Reading the interface between a minibinder and a yeast protein

The starting design is a helical minibinder of 90 residues that lies against its target mainly through its first and third helices. The target is a pyridoxamine 5'-phosphate oxidase N-terminal domain-containing protein from Saccharomycetaceae. All structures and outcomes here are computed predictions, not laboratory measurements.

Target sequence: MSTVDKFPRGLIDLIKVSKYVHVATCSSSCVPSVSLMNYIYISSSDSFDPTDNNDYVIFATSRHSEKYENMLANPTISLLFHDWLAANSLTPKKATAPSPSSPSSSNNARFVNLLQDLTEGELNQISASIRGVAEIINPLGQESKYYKRLLLRANPDADVFILGSDTVLIKVKMRSAKVSDIDNNTNIYI

Starting binder sequence: GGFSDAELKVKLRELLALLREQIRRVDPSEVRLRAMMVEAFALAEEYLGMMNAGVVGEAARITHRLLMRSVRDLYFYIIRNGYYDHHHHQ

Here is the predicted structure of the unmutated complex.
């Protein structure tokens, strides 16, 4: 039974649609590092090993990177997923706009206001900090070839990086999640 | 929270109409803006179709999230790049 079976459905849905994940690592000397990574989500049904019941987040890193060195020394990491926005600080004022001088200007205001209403109306915005354990995938094995193909399919613009000679895939087993909504209600899933 | 299904359907119909007009009118040199509008249109059309057909479950939830992300990204791209501003210093 995978630990992600206890995660809320909204979190699994967010992981499946996000483009990037923030990956936090820490050296053996407690020096933190964070970076933004393309990734794939692998359910147990898509696992390279069909007997593996775990779900994974998989990303690529250089074997010369700080995060790689940190994960070698300390495989405990955090992943941050969110669709949480500080929309109020970026929202234009509807009532202060001058009256449009033409029908196309009126439709422009309607268009922008509708986009704003839809953006602000999403009440299921969440932020999730996931504690996980990193495993370095042997870059010379078939598992690495398998997941590189999937990662490229999901991230075709990153082909030079993913196929680089110094590139190593990291497989993250998710252990627990701390999930907050836009009202700052927080739930912990262990 | 959020919109009721009836409210969301009304908003998506309006969104489709406004996007159709904006895609037709957008300056051809605005390749990224147009691409974002086309994506939002396709997702809105797909999700509204799912709602009208009573489709539920994972496919509907994923499409809904992709739609809302596309709308949000389009909105902030418009705001950050100053599109549709008529007078800079009014």

A target helix presents a nonpolar stripe of Phe111, Leu114, Leu115 and Leu118, which the binder covers with side chains including Leu15, Leu18, Leu19, Val71, Leu74 and Tyr75. The binder's third helix also crosses a second target helix, where its Glu58 and Arg61 form salt bridges with target Lys16 and Asp13, and it passes the target loop carrying Asp83 and Leu85. Each trial makes replacements in the binder and is compared with the incumbent, the best design up to that point.

What does G2R/F76Y/Y77F do to the starting design? The modelled interface improves, and this variant becomes the incumbent. Binder Gly2 only grazed the target, whereas Arg2 hydrogen-bonds to the backbones of target Glu120 and Gly121. Nearby, binder Phe3 and Leu8 gain packing on target Glu122. Tyr76 keeps target Leu85 but gives up the phenylalanine's contacts with Ala87, Leu90 and Thr119, and position 77 has no lasting contact either way. A better anchored N-terminus is a plausible explanation, though this trial alone cannot divide the credit.

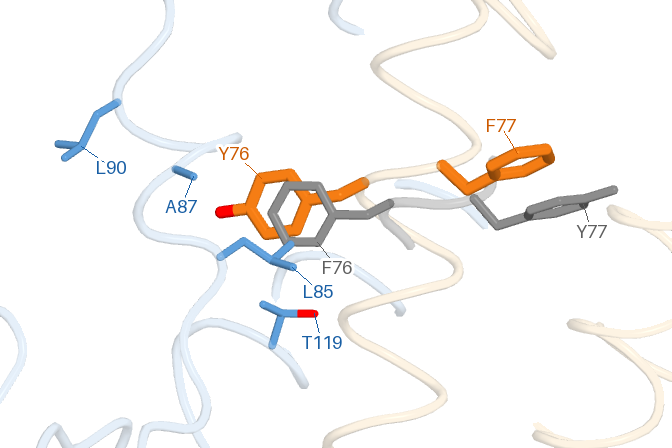
F76Y and Y77F near target Leu85, Ala87, Leu90 and Thr119, with old side chains in gray, new ones in orange and target residues in blue. The close-ups each come from a single predicted structure, whose polar contacts are dashed; the text follows the consensus of the predictions, so the two can differ.

How does F3Y compare? It ranks about level, so the incumbent stays. Both rings lie on target Gly121 and Glu122, and both residues hydrogen-bond to Glu122 through their own backbone. The tyrosine trades packing on target Asp117 for a hydrogen bond to its backbone, apparently an even exchange.

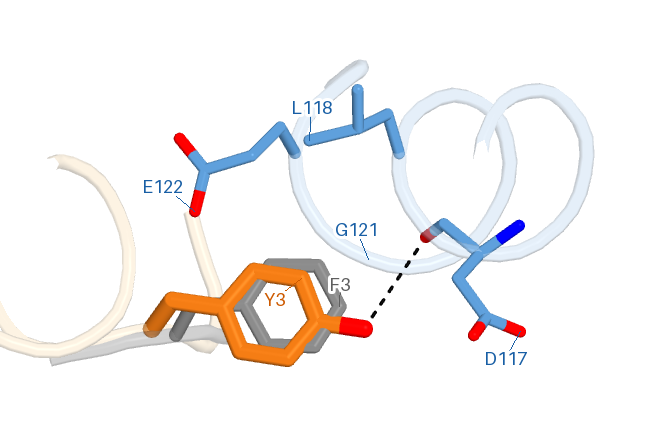
F3Y with target Asp117, Leu118, Gly121 and Glu122.

What follows from R2G, which restores the original glycine? The variant underperforms in silico and is dropped. The backbone hydrogen bond to target Gly121 survives, but the packing there and the bond to Glu120 disappear. Binder Leu8 and His64 also lose target Glu122, and binder Met68 loses Leu118. This isolates Arg2 as a contributor, probably because it helps seat the surrounding region.

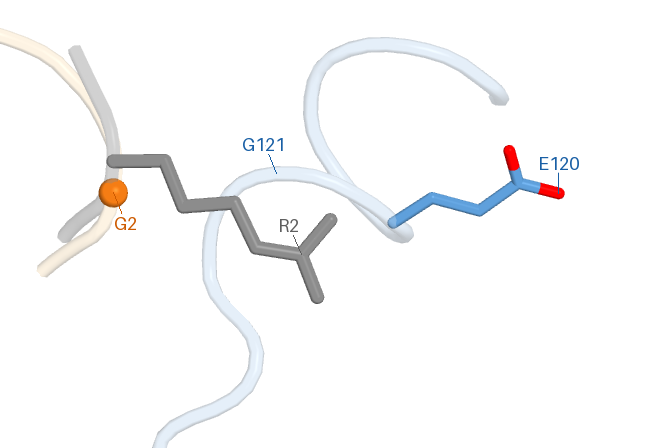
R2G beside target Glu120 and Gly121.

Does L15H make a difference? The ranking hardly moves, and Leu15 is retained. The leucine packs on target Leu114, while the histidine rests on Leu118, a turn further along. Elsewhere, binder Arg72 gains a hydrogen bond to target Gln125 and binder Arg69 loses one to the backbone of Val17. Position 15 seems able to accept a more polar ring that still reaches the stripe.

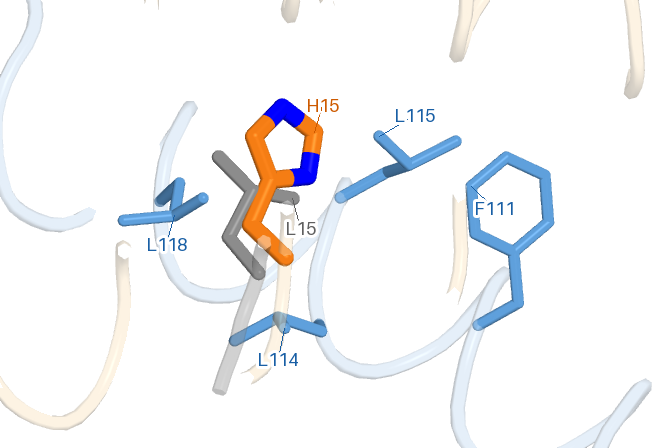
L15H among target Phe111, Leu114, Leu115 and Leu118.

How does R2K/E58F/R80H fare? It ranks lower and is not kept. Lys2 retains the positive charge but only brushes target Gly121 and Glu122, without the arginine's hydrogen bonds. Phe58 still packs on target Lys16 but cannot form a salt bridge. His80 touches target Leu90, and the changes at 58 and 80 remove like-charge pairings with target Asp13 and Lys93. The lost polar bonds may outweigh that relief, but no one replacement can be blamed.

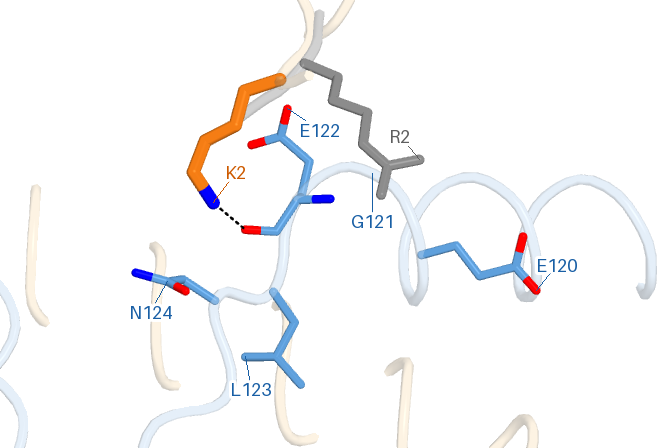
R2K beside the target stretch from Glu120 to Asn124.

What is the effect of R65I? The computed result is essentially unchanged, and the incumbent stands. Binder Arg65 packs on target Leu14 and Val17 and forms a salt bridge with Asp83. Isoleucine packs on Asp13 and Val17 and gives up the bridge, but binder Arg69 and Arg72 now pair with Asp83. These neighbors may compensate, making a charge at 65 dispensable.

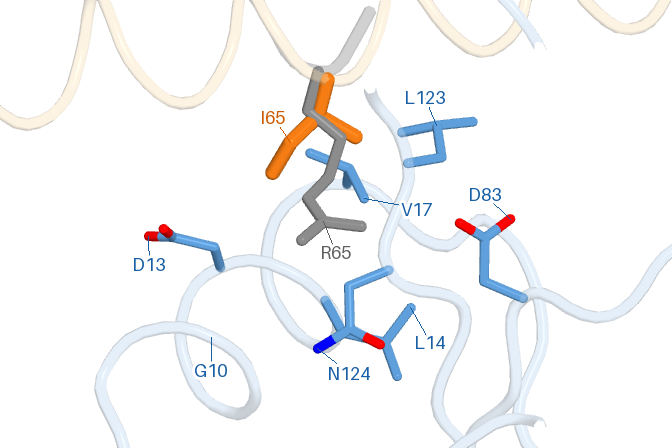
R65I with target Asp13, Leu14, Val17, Asp83 and Leu123.

Where does F3T/L8R land? The modelled interface deteriorates, so neither replacement is carried forward. Binder Phe3 lay across target Asp117, Gly121 and Glu122, with Leu8 also on Glu122. Neither Thr3 nor Arg8 holds a steady contact, even though arginine could in principle pair with that glutamate. Binder Arg2 loses its packing on target Gly121 too, suggesting that the N-terminal segment needs nonpolar bulk at one or both positions to stay seated.

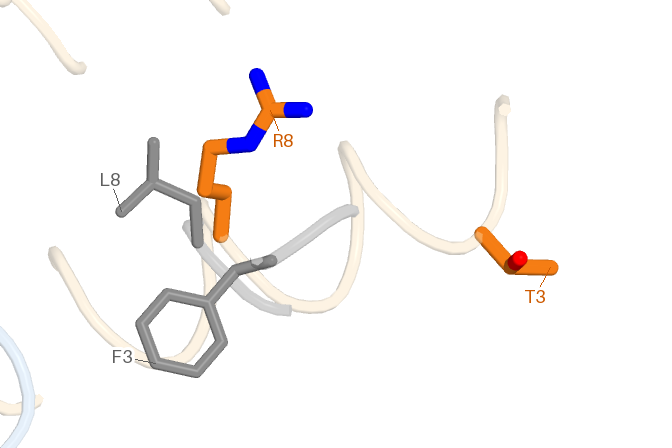
F3T/L8R, with the old binder laid onto the new pose and no target residue close enough to draw.

And what of F3K/Y76N? This pair is computed to be unfavorable and is set aside. Lys3 keeps none of the phenylalanine's contacts, and the short, polar Asn76 leaves target Leu85. Binder Arg2 loses packing on target Gly121, while Leu8 and His64 lose contacts with target Glu122. The N-terminal losses resemble those seen with Thr3, which points toward the missing ring at position 3, although Asn76 may share responsibility.

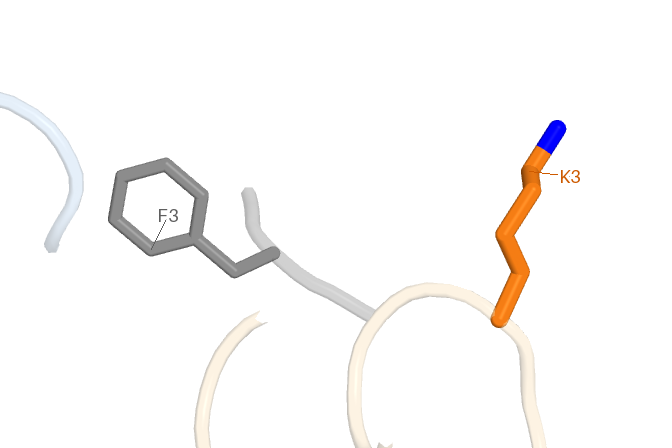
F3K, with the old binder laid onto the new pose and no target residue near enough to show.

What does L15M change? In the ranking, next to nothing, so the incumbent keeps its leucine. The longer, flexible methionine reaches target Leu115 and Leu118 as well as Leu114. Leucine, histidine and methionine all perform alike here, so touching more of the stripe from this position does not by itself bring a predicted gain.

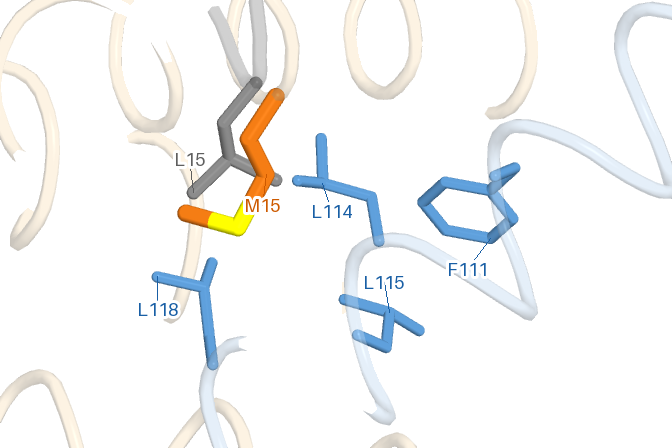
L15M facing target Phe111, Leu114, Leu115 and Leu118.

How does the design respond to L18W/L19I/I62R? It ranks far lower, and the set is discarded. Trp18 touches the same target residues as the leucine did, Asn107, Arg110 and Phe111, and Ile19 stays on Phe111. Arg62, however, loses the isoleucine's packing on target Asp13 and Val17. Binder Glu14 also comes off target Leu114, and binder Gln22 loses its hydrogen bond to Asn108. A long, charged side chain may suit the Val17 surface poorly, or the bulky tryptophan may displace the first helix; the trial cannot separate these causes.

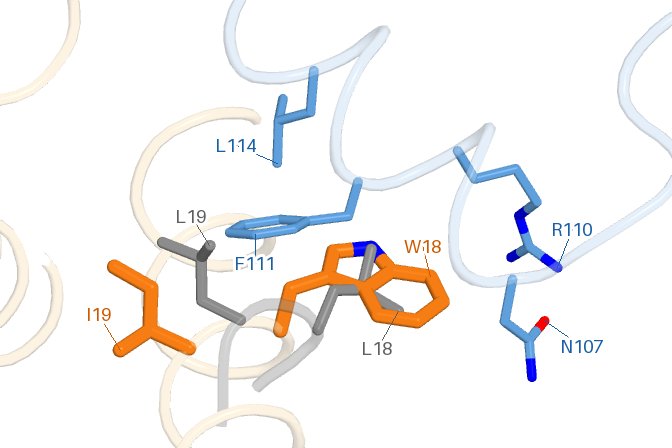
L18W and L19I against target Asn107, Arg110, Phe111 and Leu114.

What happens with R65Y? It outperforms the incumbent in silico and takes its place. The arginine's salt bridge to target Asp83 gives way to a hydrogen bond, while the ring packs on target Val17, Asp83 and Leu123. Binder Arg72 also gains a hydrogen bond to target Gln125. Isoleucine only matched arginine here, so the advantage probably lies in combining a polar tip with a broad face that spans separate parts of the target.

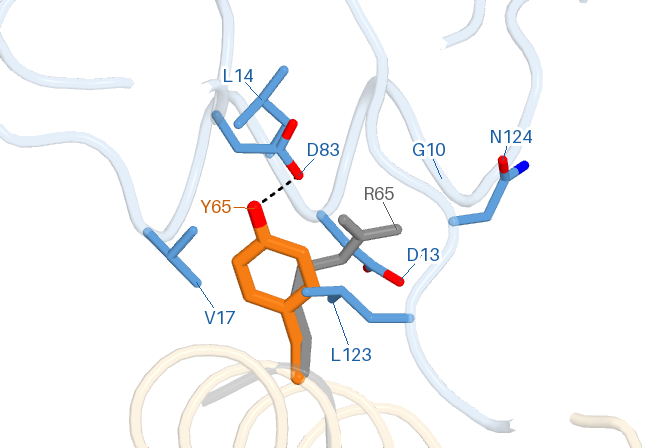
R65Y among target Leu14, Val17, Asp83 and Leu123.

Does K9R alter the picture? The two designs rank about equally, and Lys9 remains. Neither side chain makes a persistent contact with the target, and the charge is conserved, so the interface has little reason to respond.

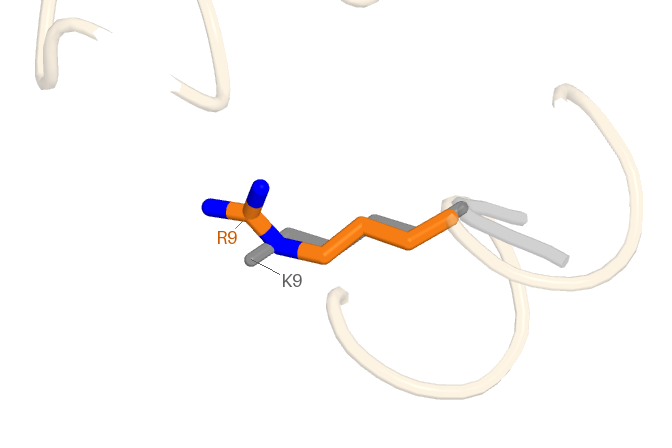
K9R, with no target residue close enough to be drawn.

What comes of R61P? The modelled interface deteriorates sharply, and the replacement is rejected. Binder Arg61 formed a salt bridge with target Asp13 and packed against target Arg9 despite their like charges. Proline does neither, and binder Glu58, Ile62 and His64 lose packing on target Lys16, Asp13 and Glu122, respectively. Because proline lacks the backbone NH that a helix uses for hydrogen bonding, distortion of the third helix may add to the cost of the lost bridge.

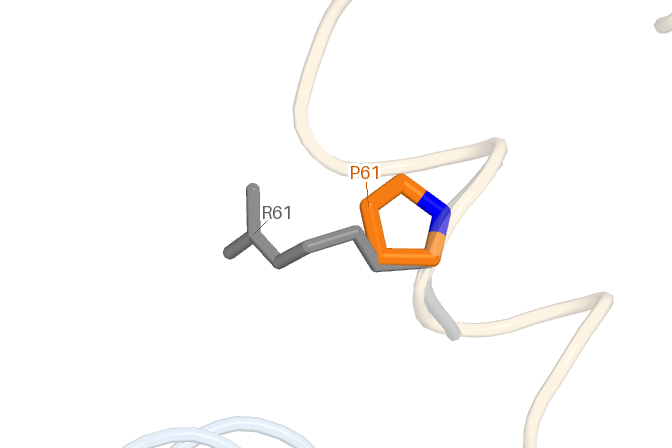
R61P, with the old binder laid onto the new pose and no target residue within drawing range.

How does F3Y/Q22D/M68H measure up? It underperforms in silico, leaving the incumbent in place. Tyr3 hydrogen-bonds to target Asp117 but loses Glu122. The shorter Asp22 lacks the glutamine's hydrogen bond to target Asn108 and scarcely reaches Phe111. His68 bonds to the backbones of target Thr119 and Glu122 but gives up the methionine's packing on Leu118 and Leu123, and binder Tyr65 and Arg72 lose Leu123 as well. Since F3Y alone was neutral in an earlier incumbent, suspicion falls on the other two replacements, individually or together.

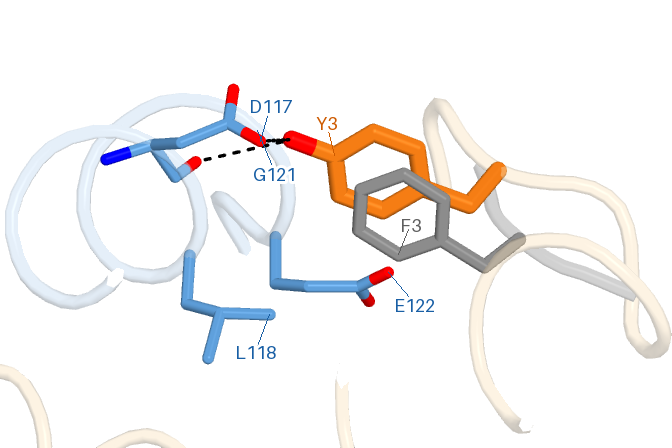
F3Y near target Asp117, Leu118, Gly121 and Glu122.

What is the result of L74D? It is computed to be strongly unfavorable and is not adopted. Binder Leu74 packs on target Leu115, within the nonpolar stripe. The aspartate variant yields no reliable bound arrangement, so its contacts cannot be read. A likely reason is the cost of taking a carboxylate out of water and placing it against a leucine.

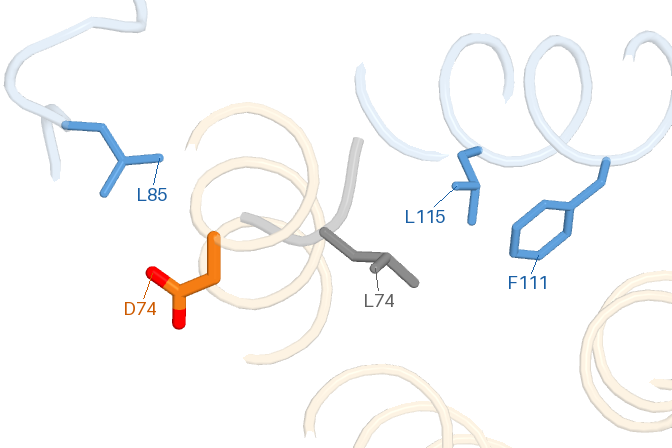
L74D, with the variant laid onto the earlier design's pose, near target Leu85, Phe111 and Leu115.

How does Y84W perform? It ranks higher and becomes the incumbent. Tyrosine and tryptophan both pack on target Asn108, Phe111 and Val112, so the contacts do not explain the gain. A ring system without the polar hydroxyl may suit this largely nonpolar patch better.

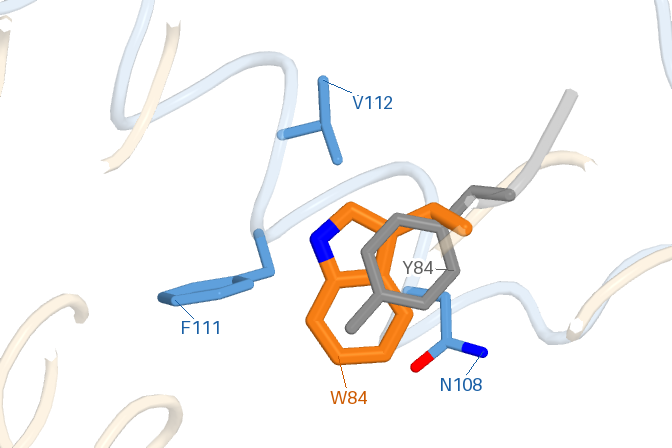
Y84W against target Asn108, Phe111 and Val112.

What does A40V/S70A bring? The pair is computed to be favorable, and both replacements are carried forward. Neither position touches the target steadily before or after, though binder Arg69 gains packing on target Asp83. Valine adds nonpolar bulk and alanine favors a helix more than serine does, so the benefit may come indirectly through the binder's own fold. Their separate effects are unknown.

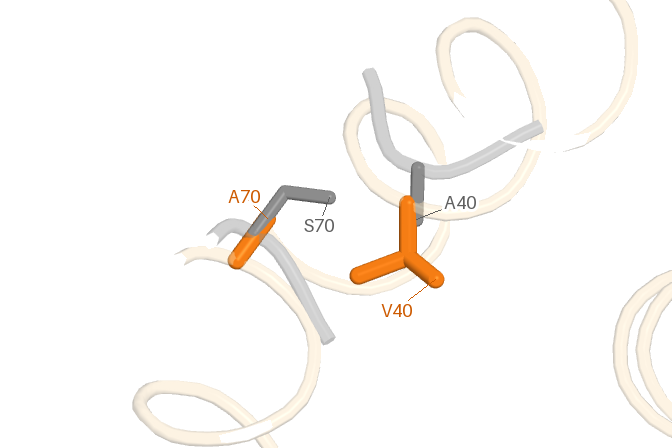
A40V/S70A, with no target residue near enough to be drawn.

Where does W84F leave the design? It comes out roughly even, so Trp84 stays. The pose shifts: phenylalanine keeps target Asn108 and Phe111 but loses Val112, while binder Ile79 gains packing on target Pro92. That a smaller ring matches tryptophan suggests that nonpolar character matters more than size here, though the shift complicates the comparison.

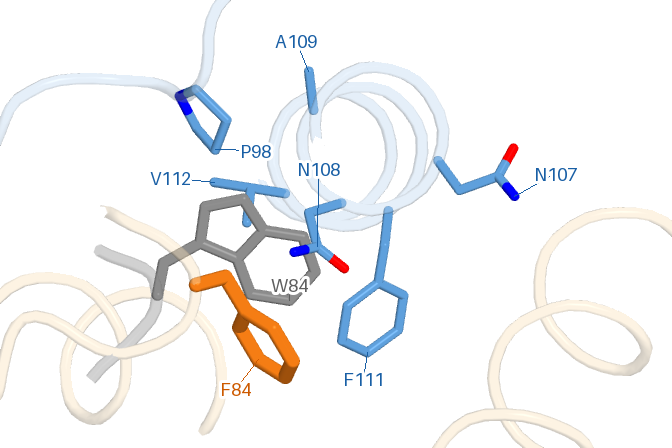
W84F with target Asn107, Asn108, Phe111 and Val112.

The best design overall carries G2R/A40V/R65Y/S70A/F76Y/Y77F/Y84W. It ranks far higher than the starting design, and its interface is predicted with confidence.

Final binder sequence: GRFSDAELKVKLRELLALLREQIRRVDPSEVRLRAMMVEVFALAEEYLGMMNAGVVGEAARITHYLLMRAVRDLYYFIIRNGYWDHHHHQ

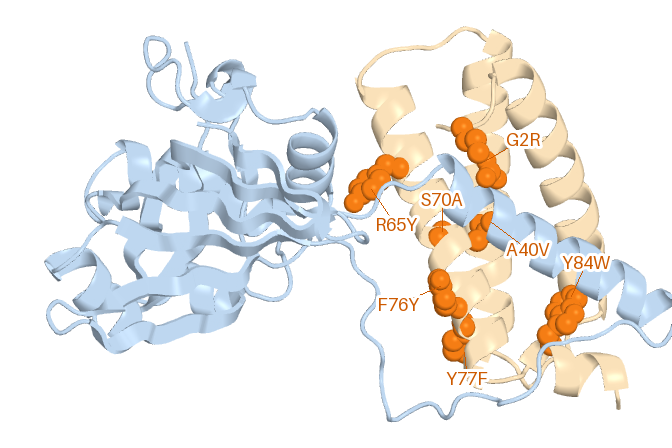
The whole final complex, with the target in pale blue, the binder in pale orange and the side chains that differ from the start as orange spheres.

The predictions favor a binder that covers the target's stripe from Phe111 to Leu118 with nonpolar side chains, notably Leu74, alongside Leu18, Leu19, Met68, Val71 and Tyr75. Binder position 84 does well with tryptophan or phenylalanine beside target Phe111, while position 15 is permissive. At the target's Glu120 to Glu122 stretch, the models prefer arginine at binder position 2 and an aromatic ring at 3. Tyrosine is the best residue tried at 65, where it links target Val17, Asp83 and Leu123. Binder Arg61 pairs with target Asp13, and Val40 with Ala70 appears to help from outside the interface.

The same predictions argue against a negative charge at binder position 74, proline at 61 and glycine at 2. More tentatively, because the evidence comes from combined replacements, they discourage losing the ring at 3, putting a charge at 62, or giving up the bonds from binder Glu58 to target Lys16 and from binder Gln22 to target Asn108.